A protein surface rich in glutamate poses a chemical problem: its carboxylates are well hydrated, and a binder that covers them must compensate for the water it displaces. The site considered here, on a cyclic-phosphate processing receiver domain-containing protein from the Rhizobium/Agrobacterium group, mixed such charges with aliphatic and aromatic side chains on a largely helical face.

The target sequence was: MTEVNETVSGWVLFLDDEREPPKSADVWNKEVVHAKNIREFIAAIEERGEPFVVMFDWYLGSGEPDGLEAARWLVAYDREHDILKQGFIYDSQSSDREKARDIVRIIANHLADKFDTDPDDAAREARRRARAVTGPNTRPTPSRFRFGRR

The starting binder, a nanobody, was: DVQLVESGGGLVQAGGSLRVSCAASGRTFSIPVMGWFRQAPGKEREFVAAILWLSGTTYYADSVKGRFTISRDSAKNTVYLQMNSLKPEDTAVYYCAARKPIPGSRYDRGEEYQYWGQGTQVTVSS

Modelled complex:
């Protein structure tokens, strides 16, 4: 009998204004929801609840709130509604290393506080978990191929 | 404890307009999906419109696009359905509904809505 935990499906939330998710069907083996701005990000969570994985870009287009604002929203939403479980997987595909780290740190600090764990350990674990899910041949393509943008 | 109470139904001439309201007492952020459904005599209940409370995103059945507008007033915890250019085939009992997020779900699946009002009658005469 293999019915129980193996039949529960998750979904991936990919926040990026331009890039398509990497070949998600083959690698993530889960439905991928591509949100191009914070409004679509919020709508996806309203409709579906907790994602299995969230991937954040920072820049979401001229005049749009950025991926850090989306991460801050997710933290605030979880404080109020308790939707994120221990082991929640998240990362950033931003080509700006400091911005990517800022996004991961905000979420890692929140989850560490929520589950009473060390925030430095939480941040390292988050990056390890995200790498295990995306793998070396499945990482999102950085948008920095268009220089002067990100 | 969520209670949904519709109001604003009535009799209207074809081509006319009507706004129905749904007061959603007890609804919280954990129940962000609000919808309107309708059922005509002898027919199956059908989806009309939905709104996602936080994002403000709206969805409409093809049969009402361009004629109906769903909106919300967060201060009053109330959802509205503005119905314009009404046709006799819009005659139905209109139900307000609400649900929690559900993985893999869609906004138009009435059986996935947890909370329902008692309905308000809208009658469009020719």
């Amino acid at each position: 009998m293999t019915e129980v935990n193996e039949t529960v499906s998750g979904w991936v939330l990919f926040l990026d204004d331009e890039r398509e998710p990497p070949k998600s069907a083959d690698v993530w083996n889960k439905e991928v929801v591509h949100a191009k701005n914070i409004r679509e990000f919020i709508a996806a969570i309203e409709e579906r609840g907790e994602p299995f994985v969230v991937m954040f870009d920072w820049y979401l287009g001229s005049g749009e709130p950025d991926g850090l604002e989306a991460a801050r929203w997710l933290v605030a939403y979880d404080r109020e509604h308790d939707i994120l479980k221990q082991g929640f997987i998240y990362d950033s595909q931003s080509s700006d290393r400091e911005k990517a780290r800022d996004i991961v740190r905000i979420i890692a600090n929140h989850l560490a506080d929520k589950f009473d764990t060390d925030p430095d350990d939480a941040a390292r674990e988050a990056r390890r978990r995200a790498r295990a899910v995306t793998g070396p041949n499945t990482r999102p393509t950085p948008s920095r191929f268009r220089f002067g943008r990100r | 404890d969520v209670q949904l109470v519709e109001s604003g139904g009535g009799l209207v001439q074809a081509g006319g307009s009507l706004r129905v309201s749904c007061a959603a007492s007890g609804r919280t952020f954990s129940i962000p999906v609000m919808g309107w459904f309708r059922q005509a005599p002898g027919k199956e209940r059908e989806f009309v419109a939905a709104i996602l409370w936080l994002s403000g995103t709206t969805y409409y059945a093809d049969s009402v696009k361009g004629r109906f507008t769903i909106s919300r007033d967060s201060a009053k915890n109330t959802v509205y359905l503005q119905m314009n250019s009404l046709k006799p085939e819009d005659t139905a009992v209109y139900y307000c509904a609400a649900r929690k997020p559900i993985p893999g779900s869609r906004y138009d699946r009435g059986e996935e809505y947890q909370y329902w009002g008692q309905g308000t009658q809208v009658t469009v005469s020719s």

Residues were numbered sequentially along each chain, without an antibody numbering scheme. All structures and outcomes were computed, and none was confirmed by experiment. Each candidate made one replacement in a binder loop (CDR1, CDR2 or CDR3) of the template, meaning the best design so far.

## Candidate 1: L52V

Binder L52, in CDR2, packed against target A43 and E46. In the prediction, L52V seemed to diminish affinity sharply. No reliable binding pose emerged, perhaps because valine, one carbon shorter, could not reach the helix.

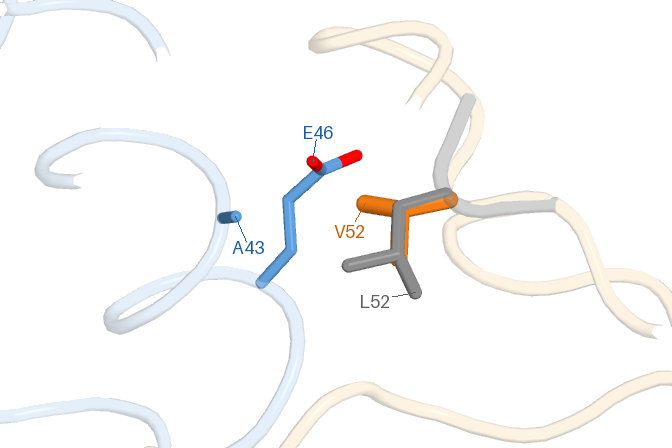
L52V overlaid on the template pose, with the old side chain gray, the new one orange, and target A43 and E46 blue. Only one of the repeated predictions is pictured each time, with dashes for its possible hydrogen bonds; the text follows the consensus of the predictions, so the two can differ.

## Candidate 2: L54P

L54P replaced a CDR2 leucine that lay against target E46 and Y77 and hydrogen-bonded to E46 through its backbone. The candidate fell far below the template in predicted binding and could not be placed with confidence. Proline lacks an amide hydrogen, so it probably forfeited the backbone bond.

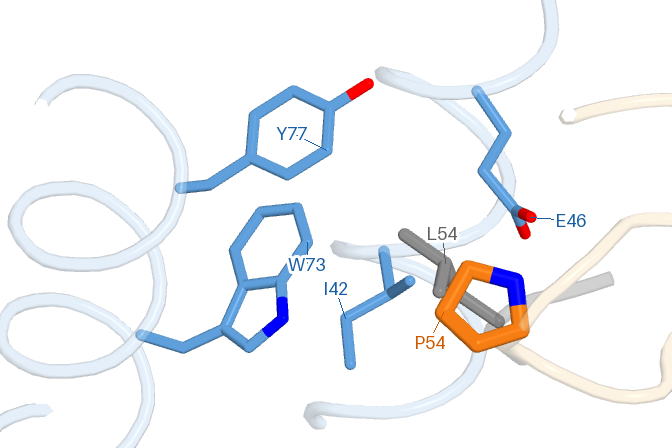
L54P overlaid on the template pose, with target I42, E46, W73 and Y77.

## Candidate 3: V33L

Binder V33, in CDR1, only grazed target E46. The computed verdict on V33L was reduced binding. The pose became uncertain, and so marginal an original contact did not explain the loss.

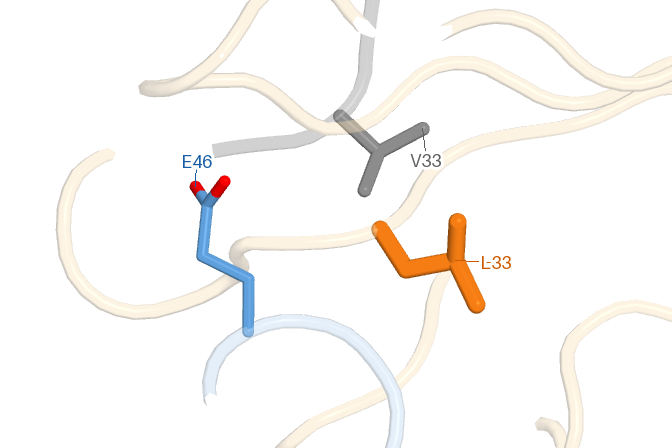
V33L beside target E46.

## Candidate 4: I102G

Binder I102, in CDR3, shared a main-chain hydrogen bond with target E47. According to the structural model, I102G decreased binding. No dependable pose remained. Glycine could make the same bond, but its flexibility may have loosened the loop.

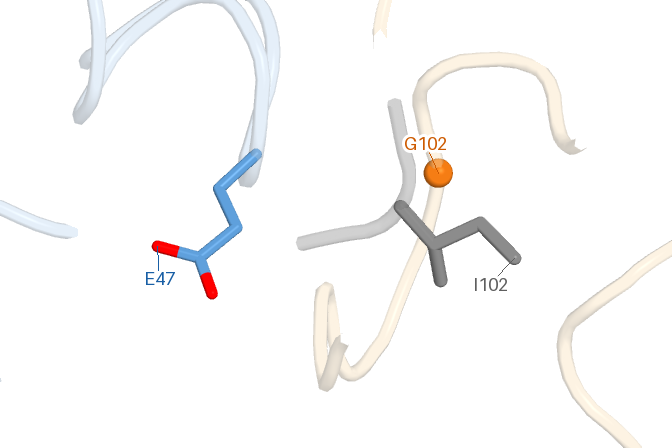
I102G overlaid on the template pose, with target E47.

## Candidate 5: P101R

Binder P101, in CDR3, rested on target E46, R48 and G49. P101R appeared to weaken predicted affinity greatly, leaving the complex poorly defined. A long, flexible arginine probably could not substitute for a compact ring that also restrained the backbone.

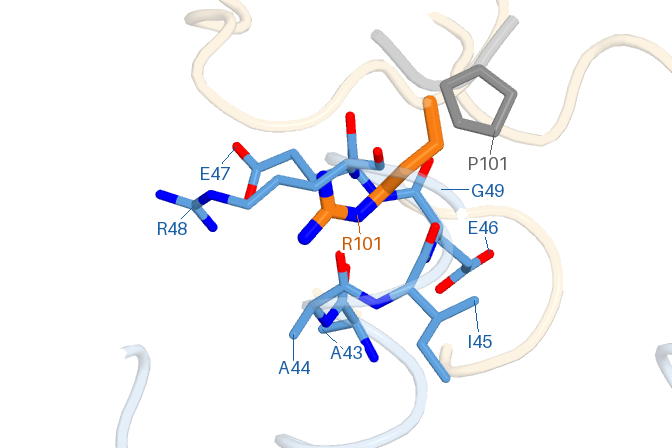
P101R overlaid on the template pose, with target A43 through G49.

## Candidate 6: R99P

R99P removed a CDR3 arginine that only brushed target E47. In modelled binding, it underperformed the template by a wide margin. No convincing pose was found. Since the old contact was slight, proline may have acted by distorting the base of the loop.

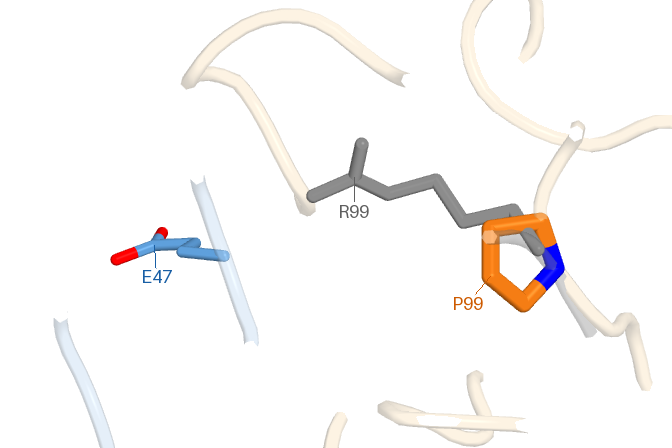
R99P overlaid on the template pose, with target E47.

## Candidate 7: F29Y

Binder F29, in CDR1, packed against target H81. For F29Y, the predicted verdict was essentially unchanged binding, and the starting design remained the template. Tyrosine kept the packing and added a hydrogen bond from its backbone to H81, apparently with little net benefit.

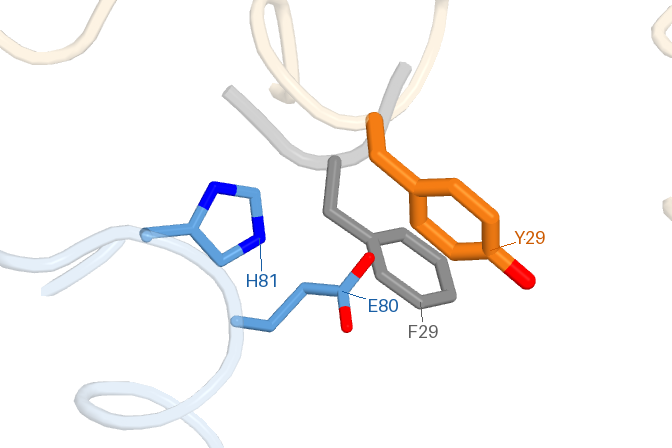
F29Y beside target E80 and H81.

## Candidate 8: P32V

Binder P32, in CDR1, sat against target E46. The model indicated that P32V greatly decreased binding, and it offered no trustworthy pose. Valine's branched, nonpolar side chain may have fitted poorly beside the glutamate.

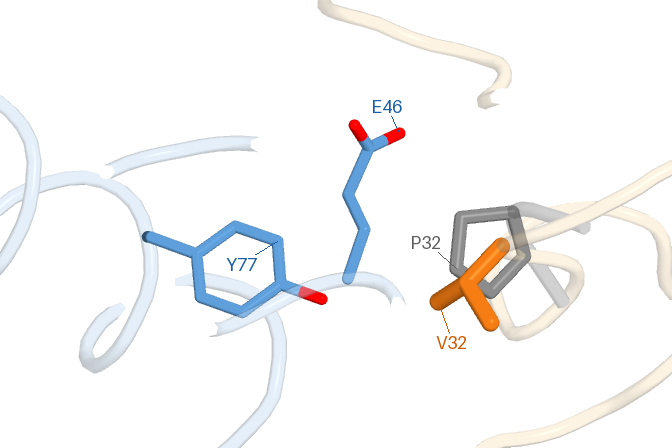
P32V overlaid on the template pose, with target E46 and Y77.

## Candidate 9: T57R

Binder T57, in CDR2, made glancing contact with target R39 and A43. T57R seemed to lower the computed affinity. The binder's placement became unclear, and repulsion between the new arginine and target R39 was one plausible cause.

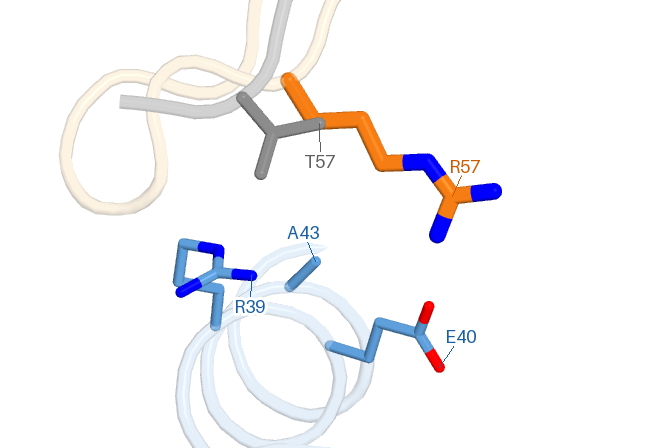
T57R beside target R39, E40 and A43.

## Candidate 10: F29S

F29S exchanged the CDR1 ring lying on target H81 for a small polar group. It outperformed the template in predicted binding and was carried forward. Serine scarcely reached H81, so direct contacts did not explain the gain. With tyrosine neutral here, removing aromatic bulk may have let the loop settle more comfortably.

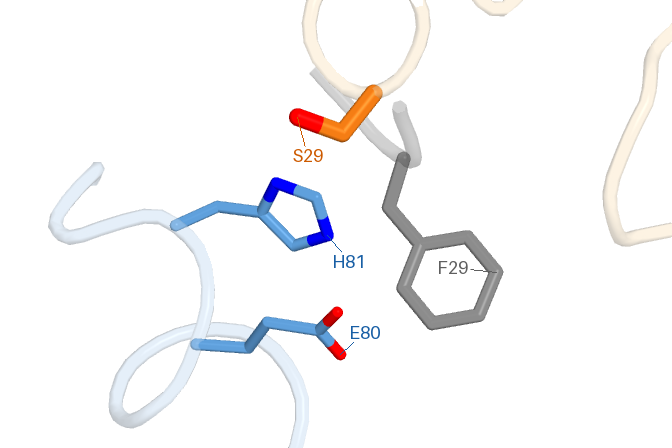
F29S beside target E80 and H81.

## Candidate 11: S55F

Binder S55, in CDR2, nestled against target I42 and A43, and both its backbone and its hydroxyl hydrogen-bonded to target E46. The modelled verdict on S55F was severely reduced binding, with no credible pose. Phenylalanine removed the hydroxyl and was probably too large for the space.

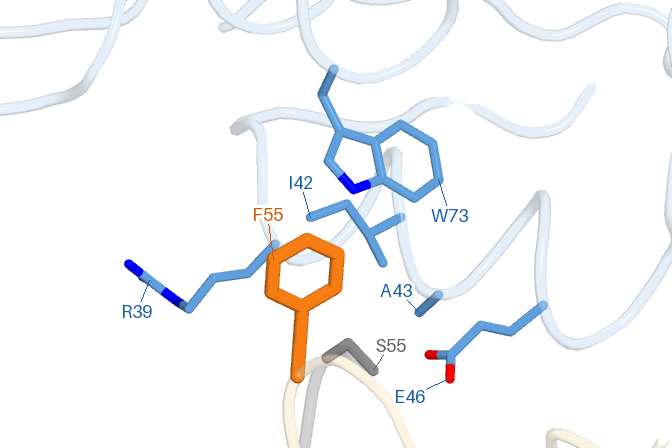
S55F overlaid on the template pose, with target R39, I42, A43, E46 and W73.

## Candidate 12: R106K

Binder R106, in CDR3, lightly touched target E47. According to the model, R106K left binding about the same, and it was not kept. Lysine made a similarly faint contact, suggesting that either cation served in this template.

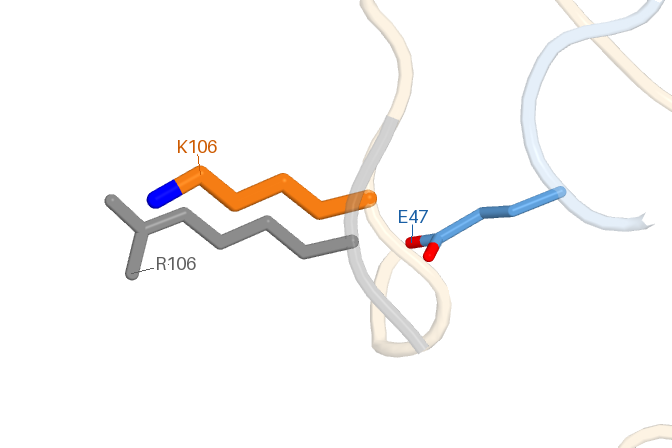
R106K beside target E47.

## Candidate 13: L52H

In the current template, binder L52 packed against target A43. L52H appeared to cut predicted affinity steeply and yielded no well-defined complex. Together with the valine result, this suggested that the position needed leucine's particular reach and nonpolar shape.

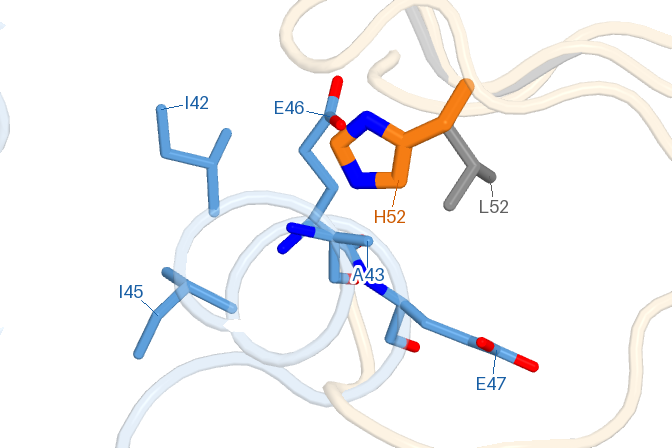
L52H overlaid on the template pose, with target I42, A43, I45, E46 and E47.

## Candidate 14: I102Y

I102Y altered the CDR3 residue whose backbone bonded to that of target E47. It roughly matched the template in computed binding and was not adopted. The bond persisted, and binder S29 gained a backbone hydrogen bond to target H81. A contact made through the main chain could presumably tolerate this larger side chain.

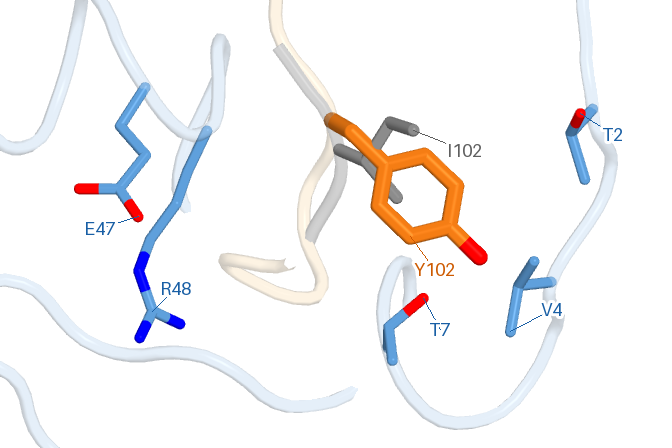
I102Y with target T2, V4, T7, E47 and R48.

## Candidate 15: P32S

P32S replaced the CDR1 proline resting on target E46. The predicted verdict was improved binding, and the replacement joined F29S in the template.

Serine kept the packing and added a hydrogen bond to the backbone of target E46. Elsewhere, binder L52 and R99 gained packing on target E47, and binder G104 formed a main-chain hydrogen bond with target R48, while binder P101 lost its packing on target E46, R48 and G49. The benefit may have come from a small hydrogen-bonding side chain, which valine could not offer, and from the accompanying rearrangement of CDR3.

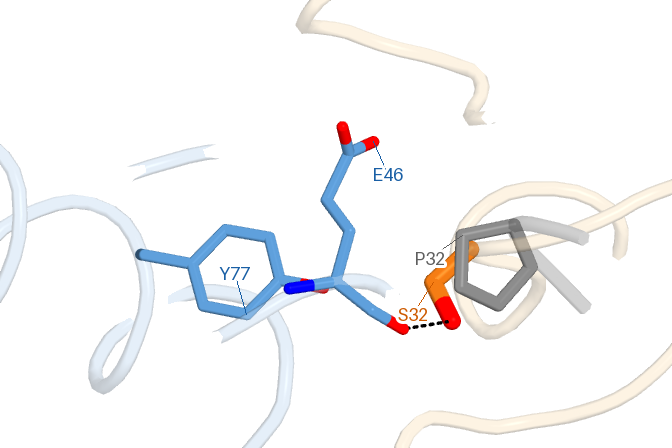
P32S beside target E46 and Y77.

## Candidate 16: I102H

Binder I102 now only skimmed target E47, R48 and G49. In the structural model, I102H decreased binding greatly. Histidine retained faint contact with R48 and G49 but lost E47, a change too small to explain the result. The earlier tolerance of tyrosine had been seen in a different template.

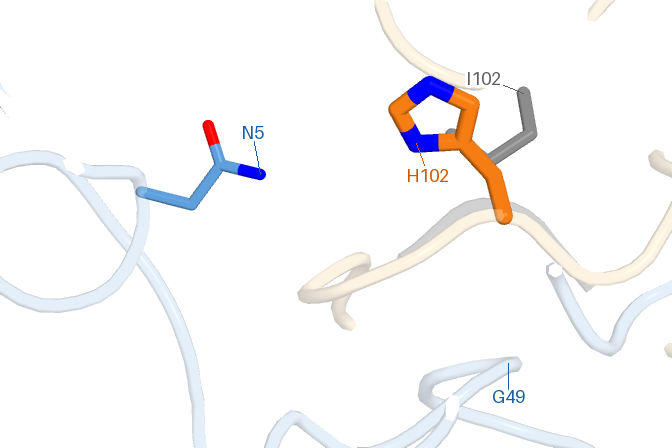
I102H beside target N5 and G49.

## Candidate 17: T57Y

Binder T57 lay just within reach of target A43. T57Y seemed to enhance predicted affinity and entered the template. Tyrosine packed against target R39, E40 and A43. Its broad, neutral ring probably covered helix surface that threonine had left exposed, without the charge that arginine had brought.

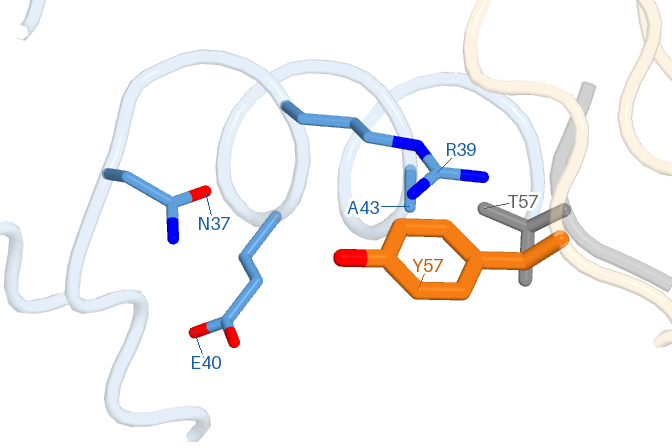
T57Y beside target N37, R39, E40 and A43.

## Candidate 18: S55I

S55I replaced the serine that packed against target I42 and A43, hydrogen-bonded to target E46, and now also bonded through its backbone to target R39. It fell far short of the template in predicted binding and was discarded. No reliable pose emerged. As with phenylalanine, added bulk and the missing hydroxyl were the likely causes.

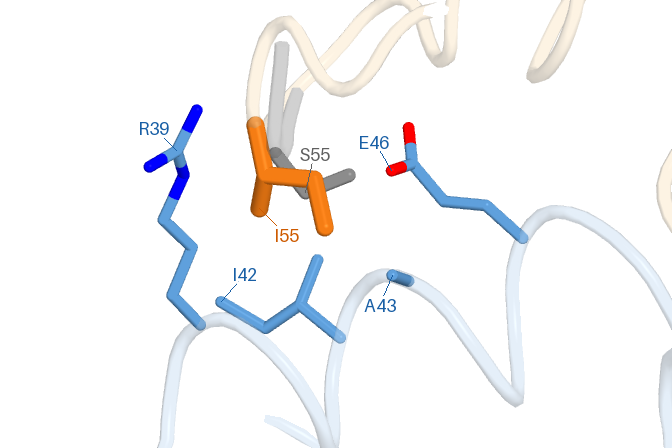
S55I overlaid on the template pose, with target R39, I42, A43 and E46.

## The resulting design

The best design combined F29S, P32S and T57Y. Its predicted binding was far better than that of the starting nanobody, although its interface was modelled with only moderate confidence.

Its sequence was: DVQLVESGGGLVQAGGSLRVSCAASGRTSSISVMGWFRQAPGKEREFVAAILWLSGYTYYADSVKGRFTISRDSAKNTVYLQMNSLKPEDTAVYYCAARKPIPGSRYDRGEEYQYWGQGTQVTVSS

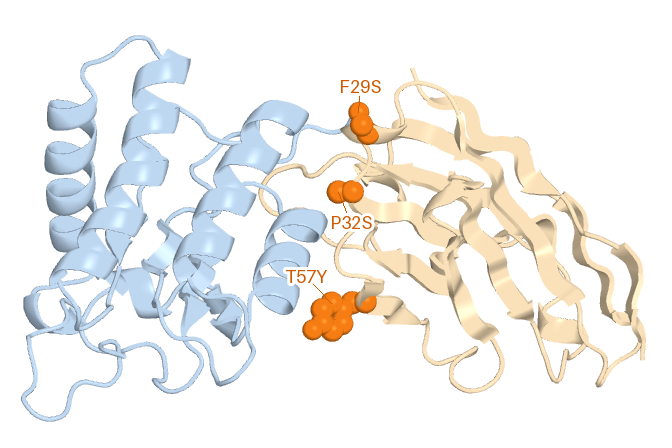
The final complex, with the target pale blue, the binder pale orange, and the replaced side chains as orange spheres.

The predictions favored a binder that surrounded target E46 with hydrogen bonds and close packing. Binder W53, L54 and S55 bonded to it through their backbones, S55 added its hydroxyl, and S32 reached its main chain. Around this polar center, binder L52 covered target A43, L54 met target W73 and Y77, and Y57 lay across target R39, E40 and A43.

In CDR3, binder R99, S105 and Y107 hydrogen-bonded to target E47, R106 formed salt bridges with target E31 and E47, and P101 now packed against target Y77, H81 and I83. In CDR1, binder S29 hydrogen-bonded to target E80 and H81.

The preferred binder side chains were therefore small and polar at 29, 32 and 55, leucine at 52 and 54, and a neutral aromatic at 57, with V33, P101 and I102 retained. The predictions disfavored nonpolar bulk at 55, valine at 32, valine or histidine at 52, proline at 54 or 99, and glycine or histidine at 102. They also disfavored arginine at 57 or 101, so even on this acidic surface, added positive charge was no substitute for local fit.